# Mutating a nanobody against a DUF7344 protein

The target is a DUF7344 domain-containing protein from Natronorubrum texcoconense.

Target sequence: MIRHDATVVSMANTALPFKSPPEPELLARYQRILDCLDSLSGAVPVDRLADELLALEPAADVERIRIRLHHSDLPRLEDTGVLSYDRTRRHVRLLE

Starting nanobody, numbered sequentially along the chain: QVQLQESGGGLVQAGGSLRLSCAASGNIRSNDNMGWYRQAPGKEREFVAAIVSGRLTLYADSVKGRFTISRDNAKNTVYLQMNSLKPEDTAVYYCASGAGKYWGQGTQVTVSS

Folding the sequences together gives this model.
Amino acid sequence: MIRHDATVVSMANTALPFKSPPEPELLARYQRILDCLDSLSGAVPVDRLADELLALEPAADVERIRIRLHHSDLPRLEDTGVLSYDRTRRHVRLLE
Amino acid sequence: QVQLQESGGGLVQAGGSLRLSCAASGNIRSNDNMGWYRQAPGKEREFVAAIVSGRLTLYADSVKGRFTISRDNAKNTVYLQMNSLKPEDTAVYYCASGAGKYWGQGTQVTVSS
């Protein structure tokens, strides 16, 4: 019953203050994040990732991107197992 | 420009299985997102499953454990294996890519009790 009535995207048990629809635009944002990390090596500082994404997001500023990465996008992606996020050091690494 | 063509829909009894295919042609890369959405009569379109950046699979909670998305990059084709089908899975299933810029025409899936 629970599994069939849920409309929440299977994002690894992320509990959020509001639910985002799994629209293609959200998935496109995740694609940009993962593509950027794939082109960079090793543990990537969040500030570096935010700079790379700024060129791809026409309405954002870098501080807004950094906040969204730290509080939302990176925790959600980490819950899927696709990356690890060291919240203390603010470093991100794709997992293979 | 990308063109998407779904196939594999049909009528199936509850508990049965179907496999949907979405053939992509045109200028598409192996790391472009591809996914499945569905719309039942009188309802809003809802997310079903996606492959993001060619590496991350995502599923709606309502289908997790029953549906499996996969991709054959040599054929530029995405599959949705649907097992343990239920009447509430009845919908038109759409393939999408390009951040929602490209959509197929849809394939009807009807699950009878």

All structures and binding outcomes here were predicted by computation, and none came from an assay.

Design 1. N33V appeared to impair predicted binding. In CDR1, Asn33 had hydrogen-bonded to target Gln31 and the backbone of target Leu27. Valine packed against Leu27 but kept only its backbone bond to Gln31. The pose shifted, and binder Asn31, Val52 and Ser53 each lost a contact, so the cost may have spread beyond position 33.

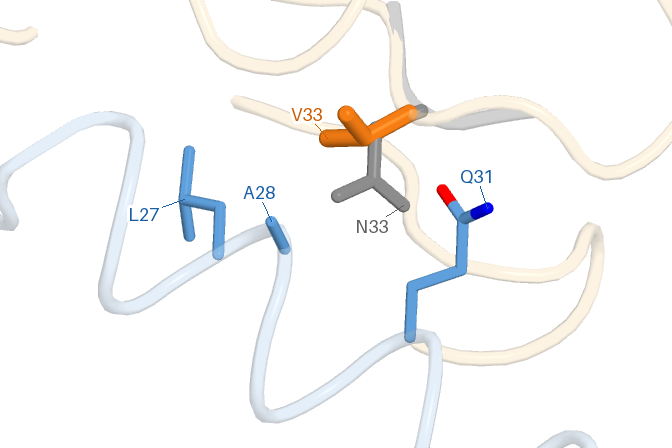
N33V near target Leu27, Ala28 and Gln31, with the old side chain gray, the new one orange and the target's residues blue. In every panel, a dashed line is a polar contact in that particular model; the text goes by what most predictions agree on, which may be fewer bonds.

Design 2. Once N33D was made, the modelled interaction stayed about as strong as the baseline's. Aspartate also kept only the backbone bond to target Gln31, but the shifted pose added contacts, including a salt bridge from binder Arg29 to target Asp35. These perhaps offset the losses. Asn33 stayed.

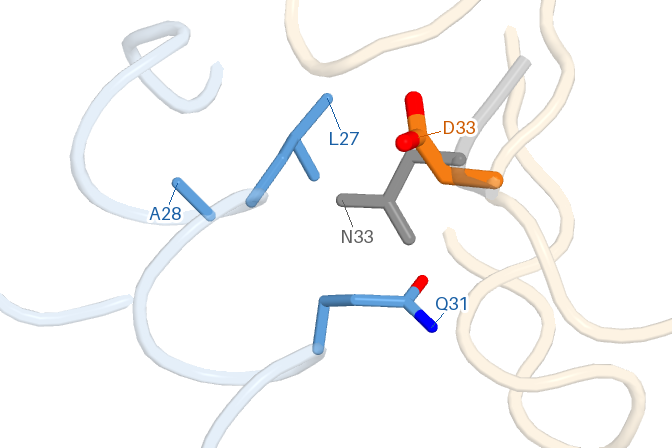
N33D beside target Leu27, Ala28 and Gln31.

Design 3. With N33H+T57F+A99G adopted, the binder was predicted to bind more tightly, and this became the baseline. His33 kept both hydrogen bonds to target Gln31 and laid its ring against Leu27 and Ala28, while binder Ala50 also reached Leu27. Position 57 in CDR2 had no steady contact before or after, and position 99 in CDR3 still only grazed the target. Histidine's mix of packing and polarity is a plausible explanation, but no mutation was isolated.

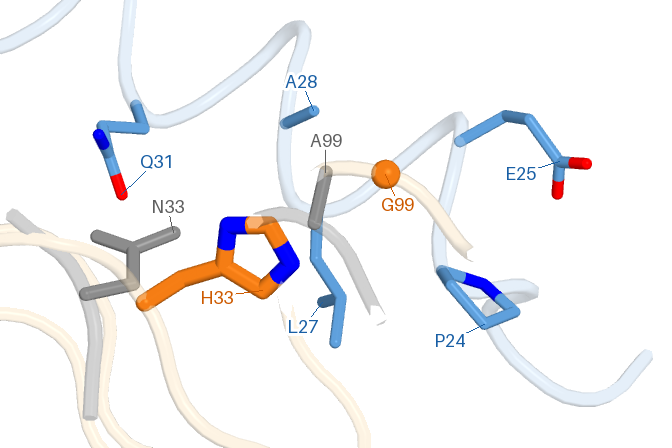
N33H and A99G with target Pro24, Glu25, Leu27, Ala28 and Gln31.

Design 4. In our computational screen, L56Y was predicted to weaken binding sharply. Leu56 in CDR2 had nestled against target Tyr30, Leu34 and Thr80. Tyrosine touched Leu34 and Val82 instead, and neighboring binder residues Val52 and Arg55 lost packing. The ring was probably too bulky for this largely hydrophobic patch.

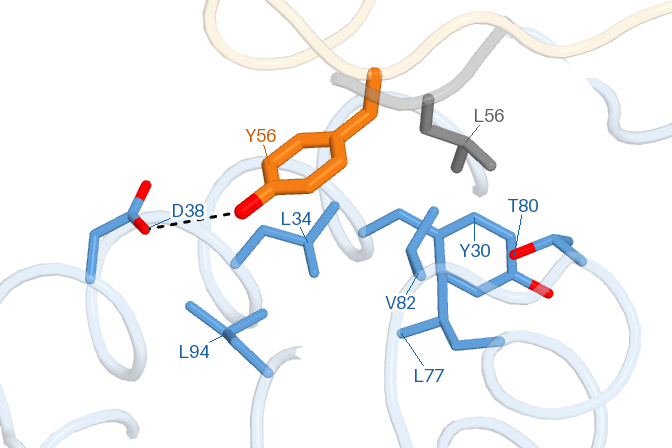
L56Y among target residues including Tyr30, Leu34, Thr80 and Val82.

Design 5. The F57E variant's predicted affinity was roughly maintained. Neither side chain held a steady target contact, which likely explains why swapping an aromatic ring for a charge mattered so little. The baseline kept Phe57.

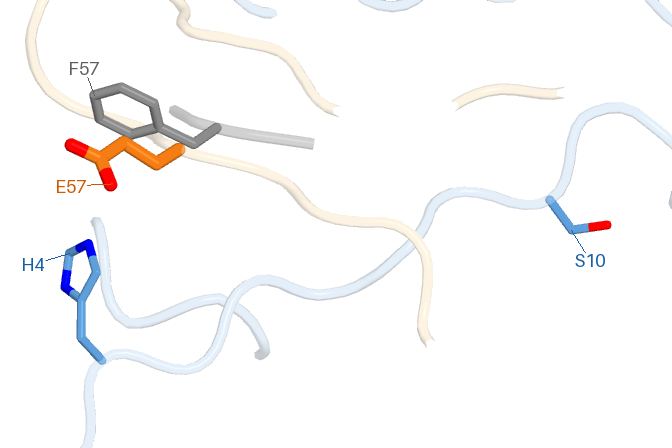
F57E with target His4 and Ser10.

Design 6. H33Y+L56V+F57T on the target: a probable large impairment in the model. Tyr33 lost histidine's packing on target Ala28 and its side-chain bond to Gln31. The shorter Val56 traded target Tyr30 for Val82, and binder Ala50 and Val52 came off Leu27. Thr57 made no steady contact, so positions 33 and 56 were the likelier causes, though their effects could not be separated.

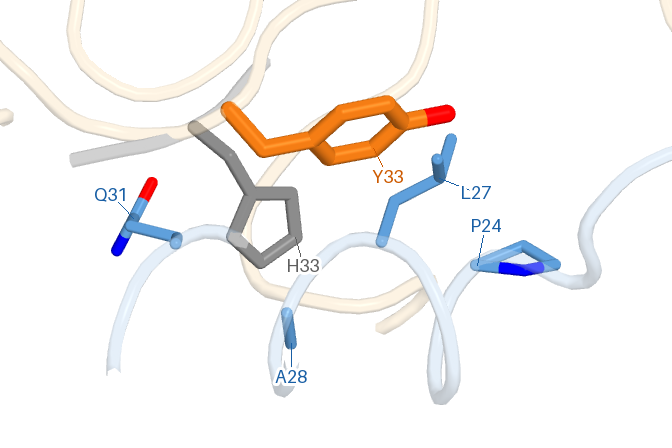
H33Y beside target Pro24, Leu27, Ala28 and Gln31.

Design 7. G100A appeared to impair computed binding. Gly100 in CDR3 had only brushed target Pro24, and alanine made no steady contact. As the pose moved, framework Tyr37 lost Pro24, and binder Ala50 and Val52 lost target Leu27. Glycine may allow a loop shape that even a methyl group disturbs.

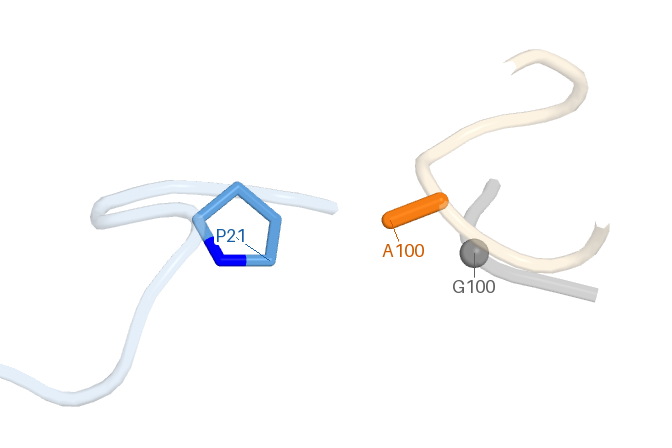
G100A with target Pro21, the old binder laid onto the new pose.

Design 8. Once G99Q was made, the predicted interaction was undermined. Gly99 in CDR3 had lightly touched target Pro24, Glu25 and Ala28, whereas glutamine packed on Ala28 alone and the pose shifted. The contacts did not really explain the decline.

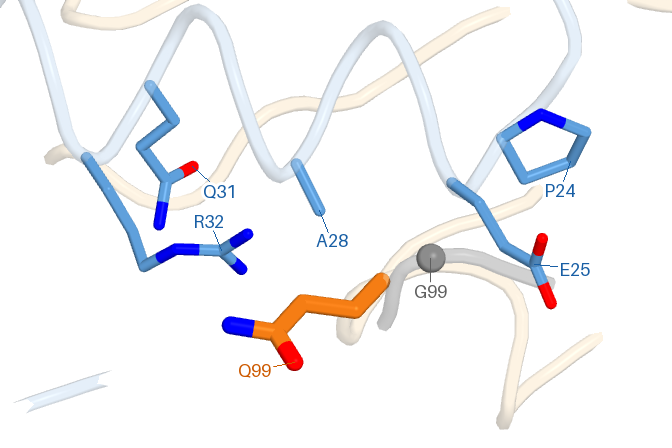
G99Q near target Pro24, Glu25, Ala28, Gln31 and Arg32.

Design 9. With F57E+G99S+G100T in place, the binder was expected to bind far more loosely. Glu57 remained out of contact, Ser99 grazed target Ala28, and Thr100 packed on target Pro24. However, framework Trp103 lost Pro24, and binder Val52 lost target Leu27. Since F57E alone had changed little, replacing the two glycines was the likelier cause.

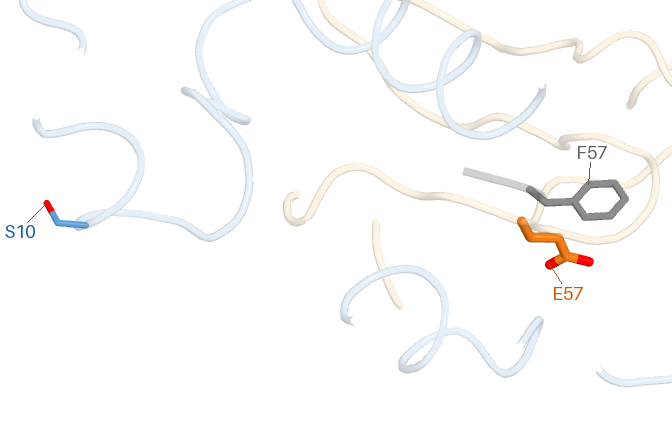
F57E shown with target Ser10.

Design 10. G100I was predicted to weaken binding. Isoleucine packed on target Pro24, which glycine had hardly reached, but framework Tyr37 and Trp103 both lost that proline, and binder Val52 lost target Leu27. Every replacement at position 100 came with lost packing elsewhere, suggesting that a side chain here unsettled how the binder sat.

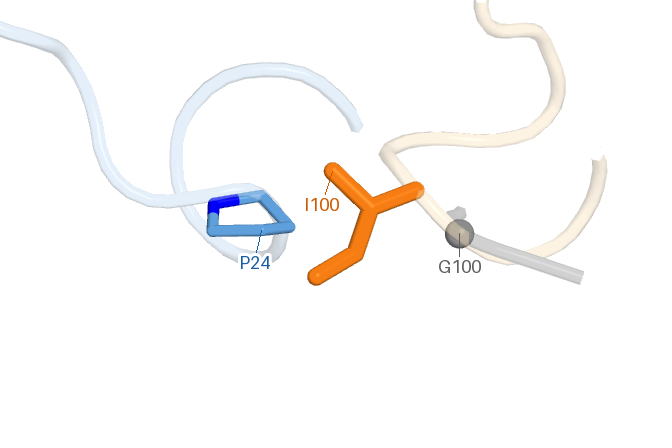
G100I beside target Pro24, the old binder laid onto the new pose.

Design 11. The S53N variant's computed affinity increased, making it the new baseline. Ser53 in CDR2 had packed on target Leu34 and hydrogen-bonded to Asp35. Asparagine kept both contacts and added a hydrogen bond to target Asp38 and a backbone bond to Gln31. Its longer amide side chain seemed well suited to reaching two aspartates one helical turn apart.

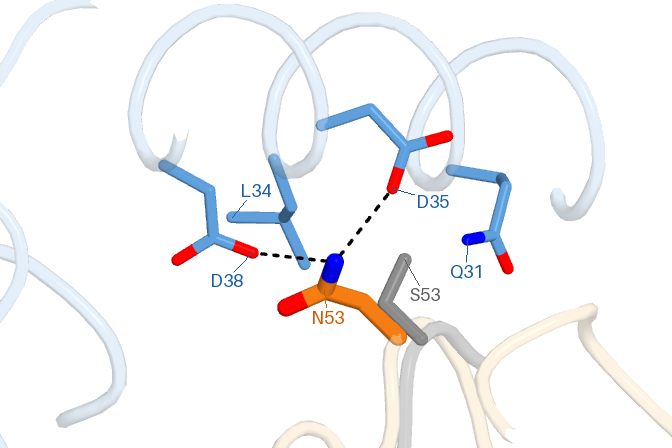
S53N with target Gln31, Leu34, Asp35 and Asp38.

Design 12. R55W on the target: a probable steep drop in predicted binding. Arg55 in CDR2 had formed a salt bridge with target Asp38 while packing on Val82 and Leu94. Tryptophan kept that packing and added Leu34, but could not pair with the charge. Binder Asn53 also lost its bonds to target Gln31 and Asp38, and binder Asn31 its backbone bond to Gln31. Small gains elsewhere apparently could not replace this polar network.

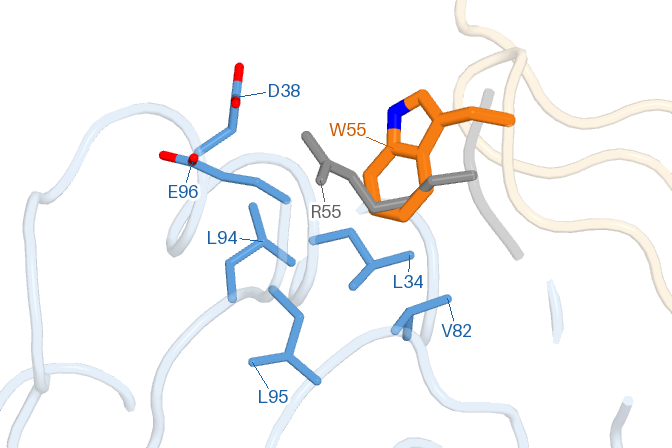
R55W among target residues including Leu34, Asp38, Val82 and Leu94.

Design 13. R55H appeared to impair modelled binding severely. Histidine, shorter and mostly uncharged, only skimmed target Asp38, Val82 and Glu96, and the same bonds from binder Asn31 and Asn53 disappeared. Both replacements suggested that arginine's reach and positive charge helped hold the surrounding contacts in place.

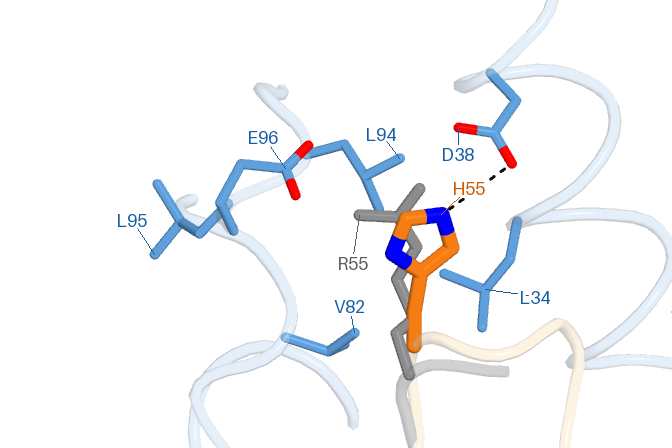
R55H among target residues including Asp38, Val82, Leu94 and Glu96.

Design 14. Once R29K+L58Q+Y59F was made, the predicted interaction was badly undermined. In the baseline, Arg29 in CDR1 had formed a salt bridge with target Asp35. In CDR2, Leu58 had brushed target Leu27 and Thr80, and Tyr59 had no steady contact. The variant could not be placed reliably on the target, so its contacts were unknown and no single mutation could be blamed.

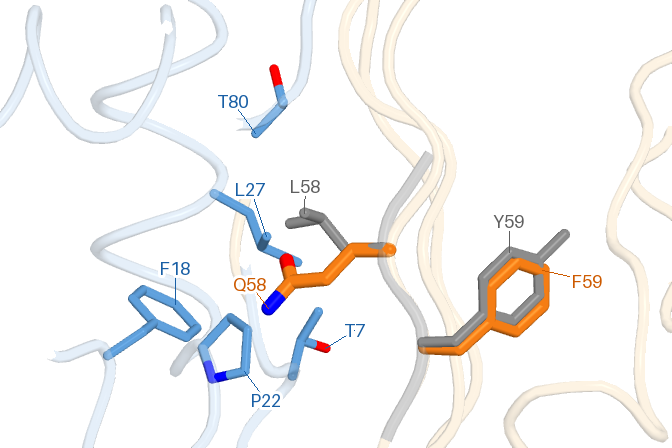
L58Q and Y59F with target Thr7, Phe18, Pro22, Leu27 and Thr80, the variant laid onto the earlier design's pose.

Design 15. With N31L adopted, the binder was predicted to bind much more loosely. Asn31 in CDR1 had made a backbone bond to target Gln31 and a hydrogen bond to Asp35. Leucine held no steady contact, and binder Arg29 lost its salt bridge to Asp35. A hydrophobic side chain probably suited this polar spot poorly and displaced the loop.

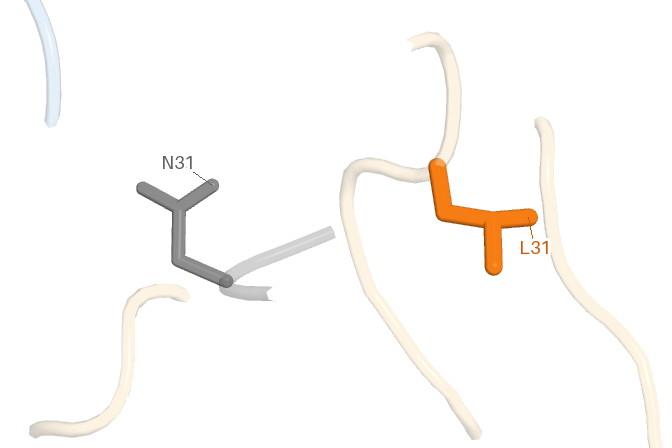
N31L, the old binder laid onto the new pose, with no target residue close enough to draw.

Design 16. In our computational screen, D32E was predicted to strengthen binding, and it was carried forward. Asp32 in CDR1 had scarcely touched target Gln31, while glutamate packed against it, presumably thanks to its extra methylene. Binder Leu56 also gained target Val82. Binder Asn31 lost its bond to target Asp35, suggesting that this particular bond was dispensable.

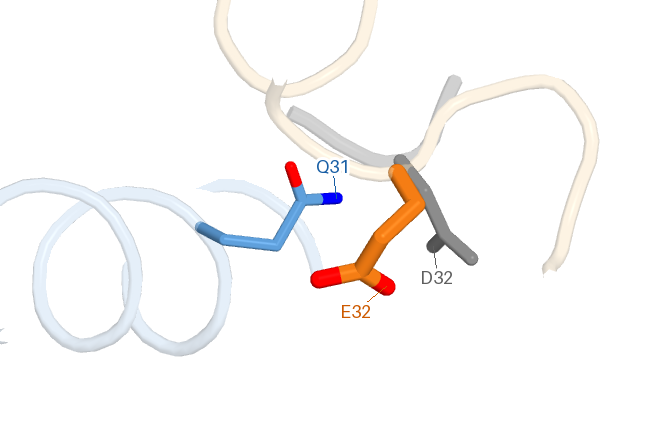
D32E beside target Gln31.

Design 16 was the best overall, carrying D32E+N33H+S53N+T57F+A99G. Its predicted binding was far better than the starting nanobody's, and its interface was modelled with confidence.

Final sequence: QVQLQESGGGLVQAGGSLRLSCAASGNIRSNEHMGWYRQAPGKEREFVAAIVNGRLFLYADSVKGRFTISRDNAKNTVYLQMNSLKPEDTAVYYCASGGGKYWGQGTQVTVSS

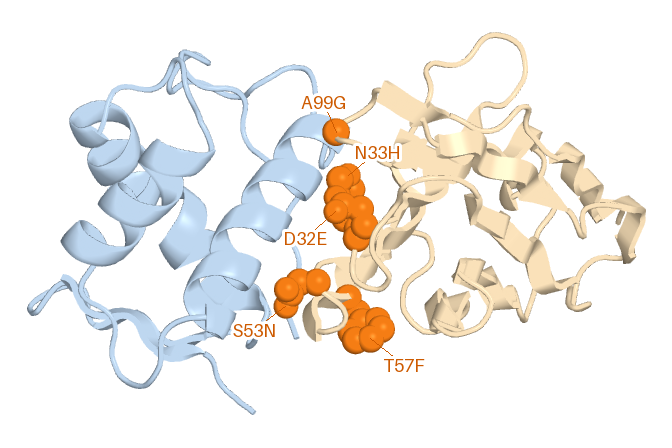
The whole final complex, with the target pale blue, the binder pale orange and side chains that differ from the start as orange spheres.

For this target, the predictions favor a binder that combines polar contacts with snug packing along the helical surface from Pro24 to Asp38. Target Asp35 and Asp38 were met by positive charges at binder Arg29 and Arg55, with the amide of Asn53 bonding to both. Target Gln31 took backbone bonds from binder Asn31, His33 and Asn53, and packing from Glu32.

The hydrophobic contacts favored modest side chains: binder His33, Ala50 and Val52 on target Leu27, and binder Leu56 against target Tyr30, Leu34, Thr80 and Val82. Framework Tyr37, Phe47 and Trp103 covered target Pro22 and Pro24, and framework Arg45 paired with target Glu23.

The predictions favor keeping glycine at binder positions 99 and 100, while position 57 looked tolerant. They argue against leucine at 31, valine at 33, tyrosine at 56 and giving up arginine at 55, even for extra packing.